# A Three-Helix Minibinder for a Penicillinase Repressor

The target is a penicillinase repressor from Pirellulaceae, possibly a single domain of it. All structures here are modeled, and their effects on binding are estimates that no experiment has tested.

Target sequence: MENLTPAELSLLRELWKRESASIRDLSEAIYASSTDSKTAAVSKLLQRMTAKGFVVCRRDDRPHLYVAAMSEQEYVQRQLQGLADQHCDGKLAPLATTLVQTKGFNQRQRRQLRDLIHRLWPDEADEGKGGDNDD

Starting binder, 64 residues: MSKKKRKKIAKALIKLAKRLEDGGRDIFELLKLIIKEFAKKGDEEAYEVYRIVYYFINDDDDDD

The binder's first helix lays I9, L13, L16 and L20 along a target surface running from Y75 to L99. Its second sets F28, L31, I34 and I35 against hydrophobic target residues including L80, L95, F105, L113 and W121. The third helix and acidic tail reach the target's I117, E124, R110 and R114. Each trial alters the working design, the best so far.

## Trial 1

Y changes to R at position 50, in helix 3. The tyrosine rests against target I117, W121 and E124 and hydrogen-bonds to the E124 backbone.

The substitution is predicted to be tolerated, with no gain, and is not adopted. Arginine keeps those neighbors without the hydrogen bond, so its long aliphatic stem can apparently replace the ring.

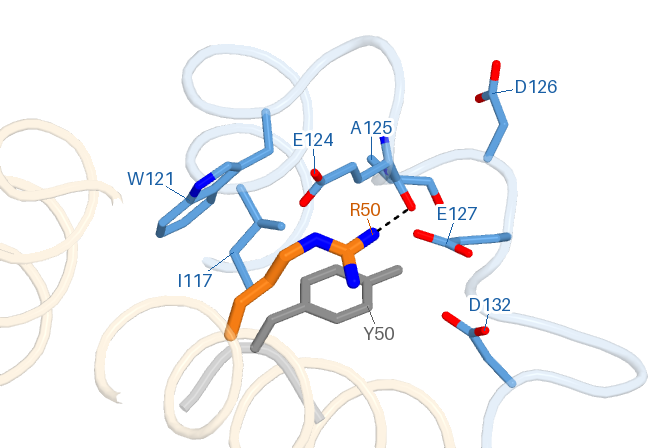
Y to R at position 50 near target I117, W121 and E124, with the old side chain gray, the new one orange and target residues blue. In every panel, a dashed line is a polar contact in that particular model; the text follows the consensus of the predictions, so the two can differ.

## Trial 2

Y to R at position 50 returns with F to Y at 56 and D to G at 60. Binder F56 touches target V100, while D60, in the tail, forms a salt bridge with target R110.

Predicted affinity holds level, and the working design stands. R50 now pairs with target E124 and Y56 hydrogen-bonds to target Q101, but glycine surrenders the R110 bridge. Gains and losses may cancel.

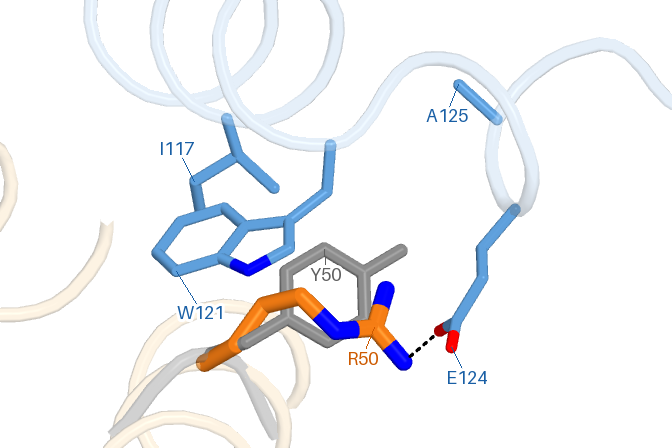
Y to R at position 50, beside target I117, W121 and E124.

## Trial 3

N becomes D at position 58, where the binder's amide hydrogen-bonds to target R114 at the end of helix 3.

The variant scores alongside the working design and is set aside. Aspartate makes a salt bridge with R114, which may be worth little more than the hydrogen bond once competition from water is considered.

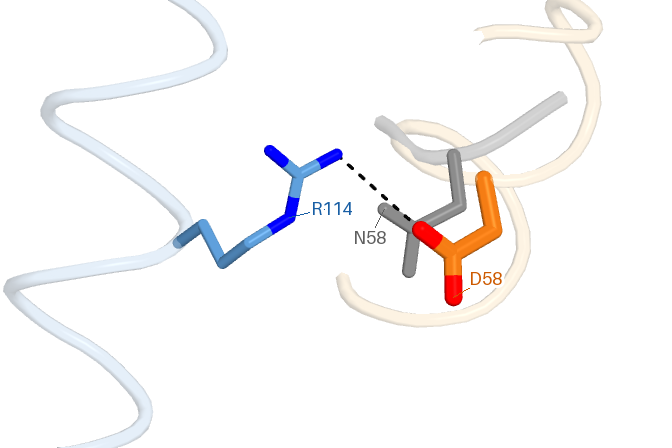
N to D at position 58, with target R114.

## Trial 4

In helix 2, I changes to F at position 34. The isoleucine meets target L80 and L95.

Predicted affinity is essentially unchanged, so isoleucine stays. The ring additionally reaches target L92, A96 and L99, while binder L33 and F38 lose contact with target Q73 and A93, respectively. The site seems to accommodate bulk by rearranging, without net benefit.

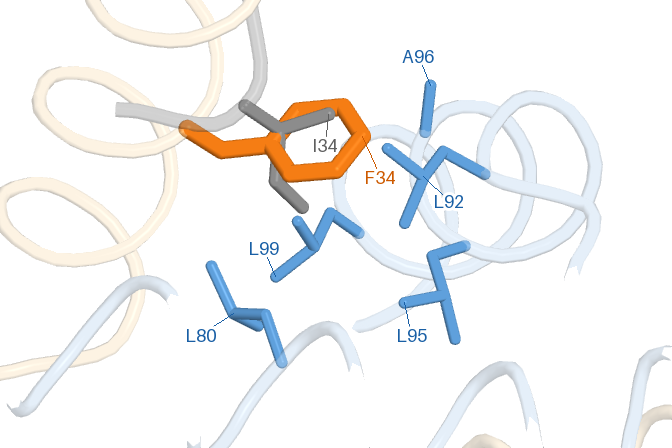
I to F at position 34, among target L80, L92, L95, A96 and L99.

## Trial 5

The substitutions are D to K at position 22, V to A at 49 and F to L at 56. The original residues touch target R13, A93 and V100, respectively.

The set is predicted to be tolerated but is not kept. K22 still meets R13 despite the charge reversal, L56 retains V100, and A49 falls short of the target. These positions appear fairly permissive.

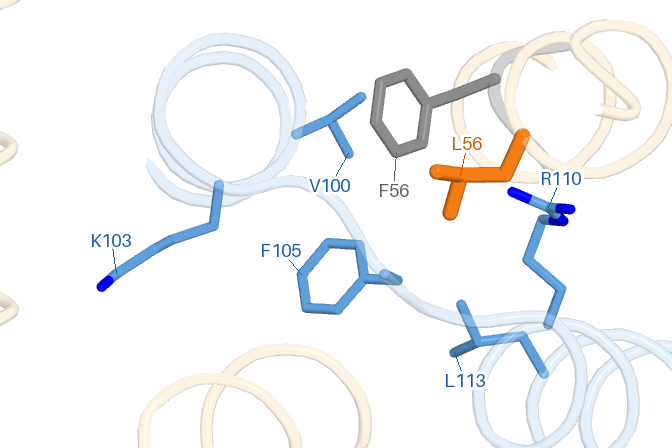
F to L at position 56, near target V100, K103 and F105.

## Trial 6

I becomes V at position 9, E becomes M at 37 and N becomes T at 58. Binder I9 lies against target H87, C88 and T98; E37 hydrogen-bonds to target Q77, and N58 to target R114.

Predicted affinity neither rises nor falls, leaving the working design in place. Valine preserves its contacts, methionine keeps Q77 and reaches target L92, and threonine disengages. New nonpolar contact may offset the lost hydrogen bonds.

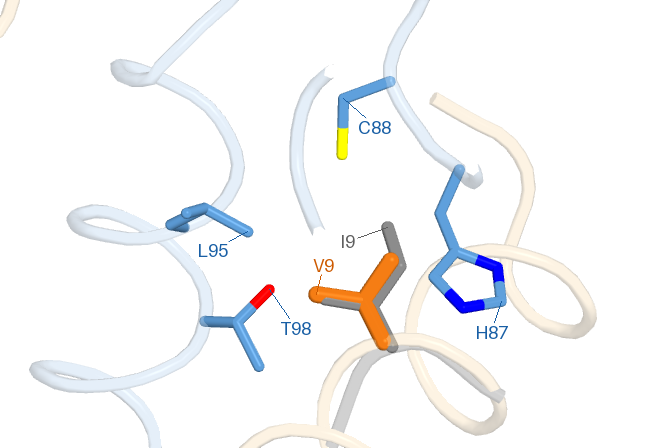
I to V at position 9, beside target H87, C88 and T98.

## Trial 7

This trial combines I to V at position 35, E to D at 45 and Y to K at 50. Binder I35 touches target L116 and W121, and Y50 spans target I117, W121 and E124. The loop residue E45 hydrogen-bonds to the target backbone at L92 and A93.

The combination scores about the same and is dropped. V35 keeps both neighbors, while the shorter D45 only grazes the target. K50 lies along I117 and W121 and pairs with E124, suggesting that lysine, like arginine, suits a hydrophobic patch bordered by an acid.

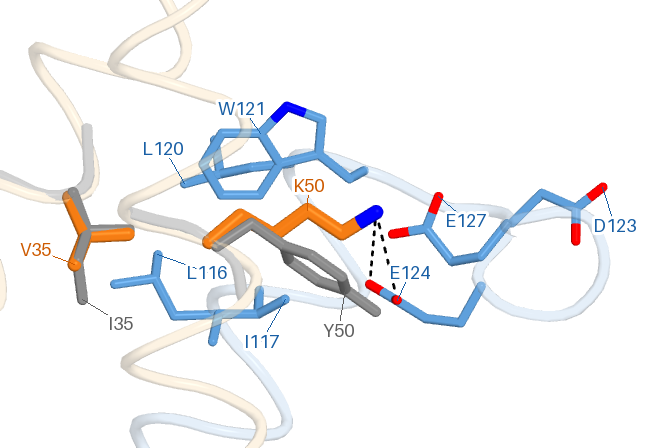
Y to K at position 50 and I to V at 35, near target L116, I117, W121 and E124.

## Trial 8

R changes to Y at position 19, L to I at 20 and Y to W at 50. Late in helix 1, the binder's R19 backbone hydrogen-bonds to target R13, and L20 rests on target Y75 and V76. Y50 sits against target W121 and its neighbors.

The set is predicted to be damaging and is rejected. The model cannot place the binder reliably, so neither new contacts nor a responsible substitution can be identified.

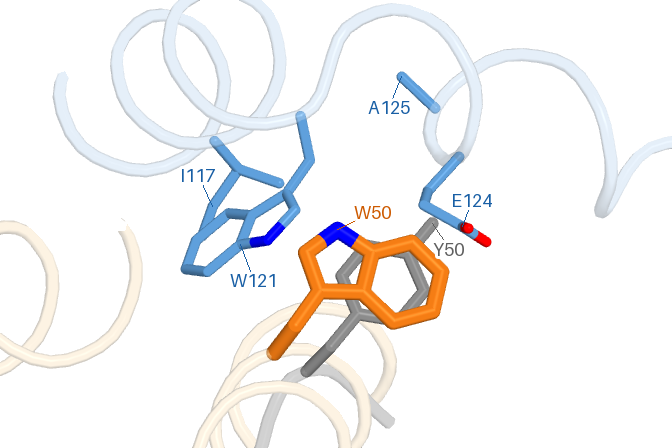
Y to W at position 50, with target I117, W121 and E124.

## Trial 9

K becomes I at position 5, L becomes I at 20 and E becomes F at 45. Binder K5 and E45 hydrogen-bond to the target backbone, at H87 and at L92 and A93, while L20 contacts target Y75 and V76.

Predicted affinity falls, and the variant is discarded. I5 and F45 cannot form those side-chain hydrogen bonds and only brush the target, while I20 loses Y75. Isoleucine at 20 also appears in trial 8, making it a suspect, though never an isolated one.

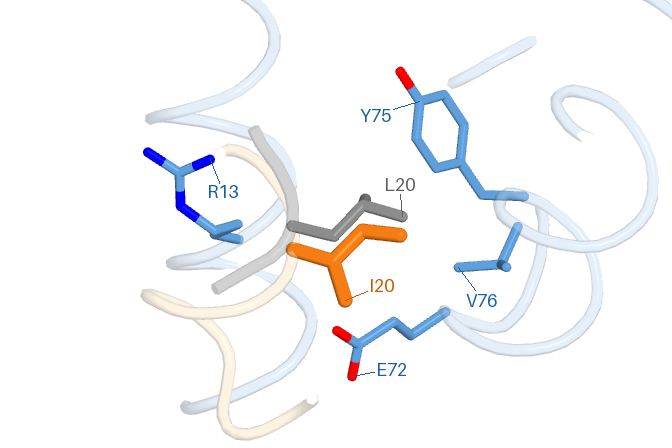
L to I at position 20, near target Y75 and V76.

## Trial 10

R to Y at position 19 accompanies I to T at 52 and V to M at 53. Binder R19 bonds to target R13 through its backbone; in helix 3, I52 touches target T97 and V53 touches target I117.

The variant scores below the working design and is abandoned, with no dependable binding arrangement to inspect. Both trials with this problem contain Y19, which casts suspicion on it without clearing the other substitutions.

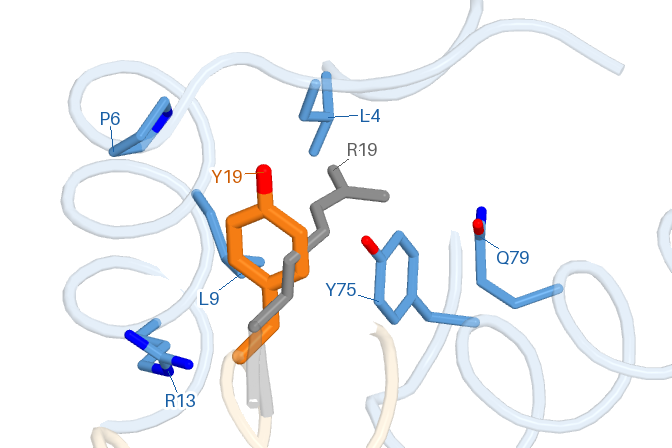
R to Y at position 19, near target L9, R13, Y75 and Q79.

## Trial 11

The substitutions are R to K at position 19, F to M at 28 and Y to F at 47. Besides R19's backbone bond to target R13, these involve F28's contacts with target F105, Q109, Q112 and L113, and Y47's with target E124.

All three together are predicted to be tolerated, though none is adopted. The contacts survive, and K19 also touches target L9. Each replacement resembles its predecessor in charge or hydrophobicity, which probably explains the even result.

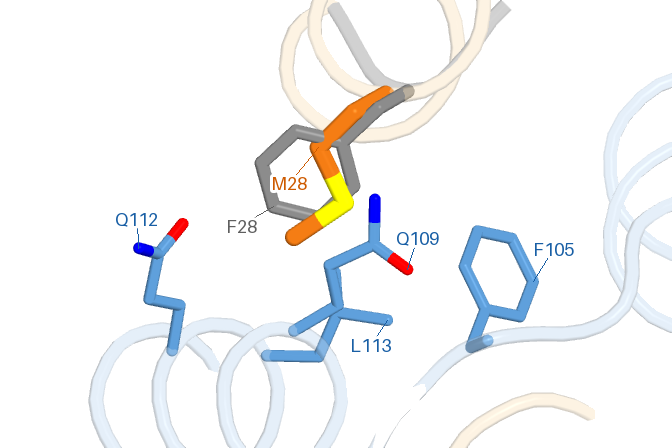
F to M at position 28, against target F105, Q109, Q112 and L113.

## Trial 12

R becomes D at position 19, F becomes P at 56 and D becomes T at 60. The original residues engage target R13, V100 and R110, respectively.

Predicted affinity falls, so the working design remains. D19 keeps the backbone hydrogen bond, P56 leaves V100 for R110, and T60 loses the salt bridge. That bridge also disappears without net cost in trial 2, so likelier causes are proline distorting helix 3 or the charge reversal at 19.

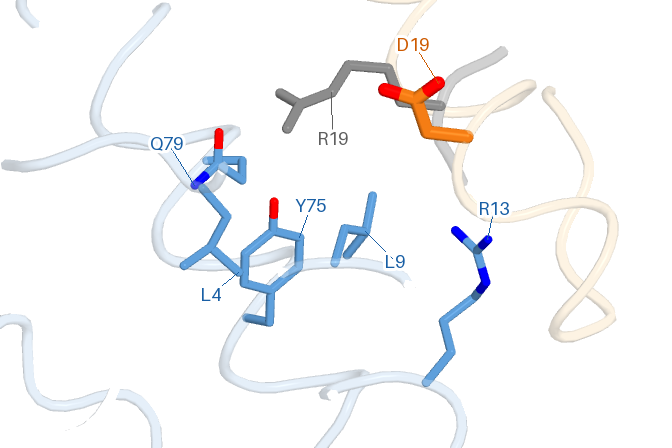
R to D at position 19, near target L9, R13 and Q79.

## Trial 13

K changes to Q at position 36, E to M at 37 and Y to R at 50. Binder K36 touches target L116, E37 hydrogen-bonds to target Q77, and Y50 lies against target I117, W121 and E124.

The combination is predicted to be advantageous and becomes the working design. Q36 and R50 preserve their predecessors' contacts, and M37 adds target L92. Binder L33 gains target Q77 and L80, and binder Y54 hydrogen-bonds to target H118. Closer seating of helix 2 may help, but no substitution earns sole credit: R50 and M37 have each appeared without a gain, and Q36 is never tested alone.

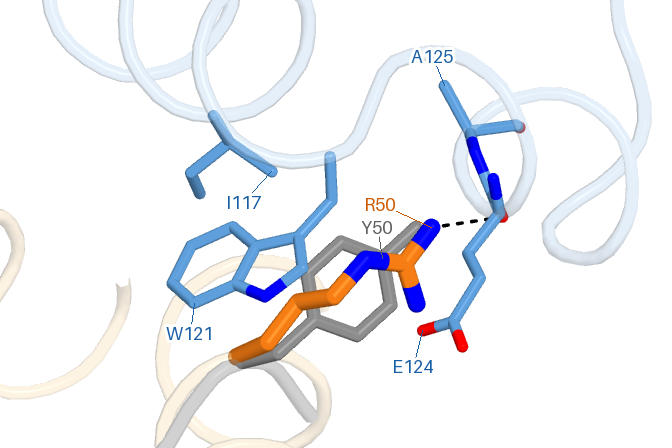
Y to R at position 50, alongside target I117, W121, E124 and A125.

## Trial 14

K becomes H at position 5, L becomes I at 31 and N becomes E at 58. Binder K5 and N58 hydrogen-bond to target H87 and R114. L31 nestles among target A96, L99, V100, F105 and L113.

This variant scores below the working design and is not kept. H5 retains its bond, E58 scarcely reaches R114, and I31 loses F105 and L113. Since position 58 accepts other changes, the likelier problem is that isoleucine, branching closer to the backbone, fills this pocket less well.

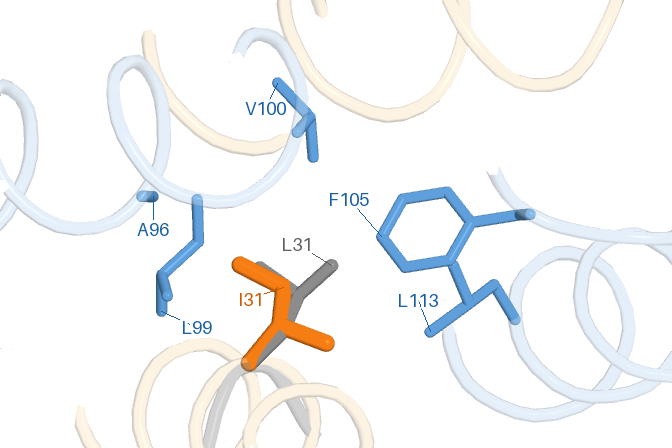
L to I at position 31, among target A96, L99, V100, F105 and L113.

## Trial 15

E changes to D at position 45, F to Y at 56 and D to P at 61. Binder E45 hydrogen-bonds to the target backbone at L92 and A93, F56 touches target V100 and Q101, and D61 forms a salt bridge with target R114.

Predicted affinity rises, and all three are carried forward. D45 and P61 make no lasting target contact, Y56 keeps V100, and binder K41 gains a hydrogen bond to target Q81. These contacts do not readily explain the improvement.

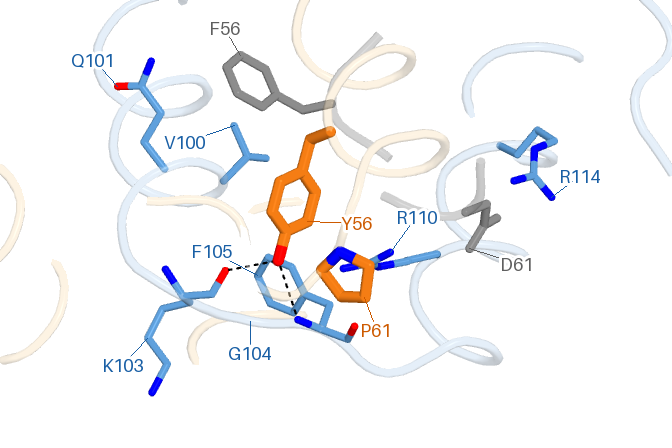
F to Y at position 56 and D to P at 61, near target V100, Q101, R110 and R114.

## Trial 16

D becomes M at position 62, a tail residue with no persistent target contact.

The substitution is predicted to be advantageous and joins the working design. Methionine also stays clear of the target, so any benefit is presumably indirect, perhaps through the tail's reduced negative charge.

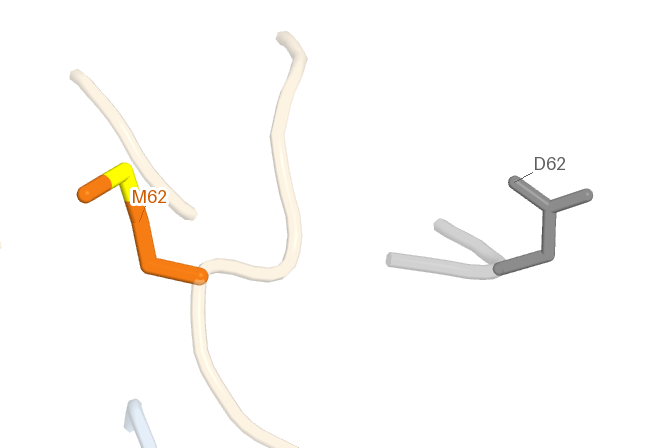
D to M at position 62, with the old binder overlaid on the new pose and no target residue close enough to draw.

## Trial 17

I changes to L at position 9, where helix 1 meets target H87, C88, L95 and T98.

Predicted affinity stays about the same, and isoleucine is retained. Leucine exchanges C88 for target P94, while binder K5 loses its hydrogen bond to H87. Together with valine in trial 6, this suggests that several aliphatic shapes fit here.

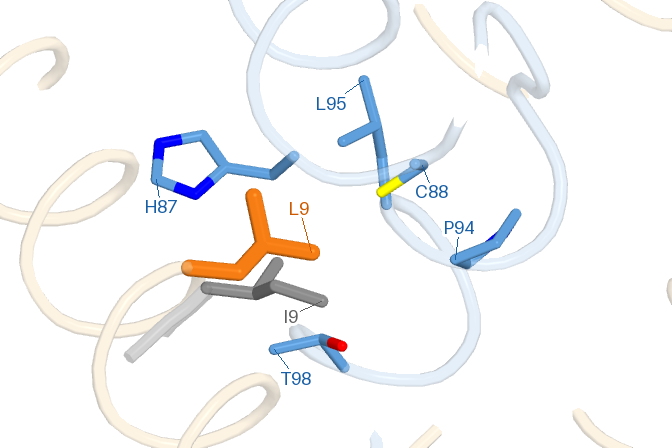
I to L at position 9, among target H87, C88, P94, L95 and T98.

## What the Target Favors

The best design comes from trial 16 and carries Q36, M37, D45, R50, Y56, P61 and M62. It scores far above the start, and its modeled interface is confident.

Final binder: MSKKKRKKIAKALIKLAKRLEDGGRDIFELLKLIIQMFAKKGDEDAYEVRRIVYYYINDDPMDD

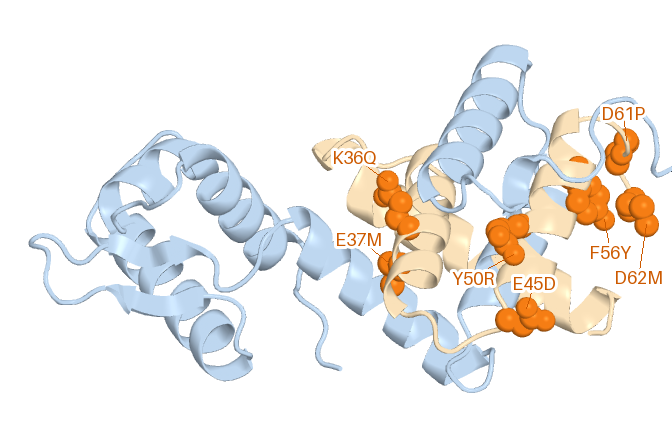
The final complex, with the target pale blue, the binder pale orange and side chains that differ from the start as orange spheres.

The predictions favor a broad hydrophobic face. Binder positions 9, 13, 16 and 20 carry helix 1, and 28, 31, 33, 34, 35 and 38 carry helix 2, with M37 extending that face toward target L92. Positions 9, 28, 34 and 35 accept other nonpolar residues, whereas leucine is the safer choice at 20 and 31.

At the margins, the models favor arginine or lysine at 19 and accept tyrosine or a long basic residue at 50, beside target W121 and E124. Position 56 takes phenylalanine, tyrosine or leucine against target V100. The tail's salt bridges appear dispensable, and a less acidic tail accompanies predicted gains.

The substitutions to avoid, on evidence from combinations only, are tyrosine or aspartate at 19, isoleucine at 20 or 31, and proline at 56. Replacing the polar residues at 5 and 45 with hydrophobic ones also warrants caution.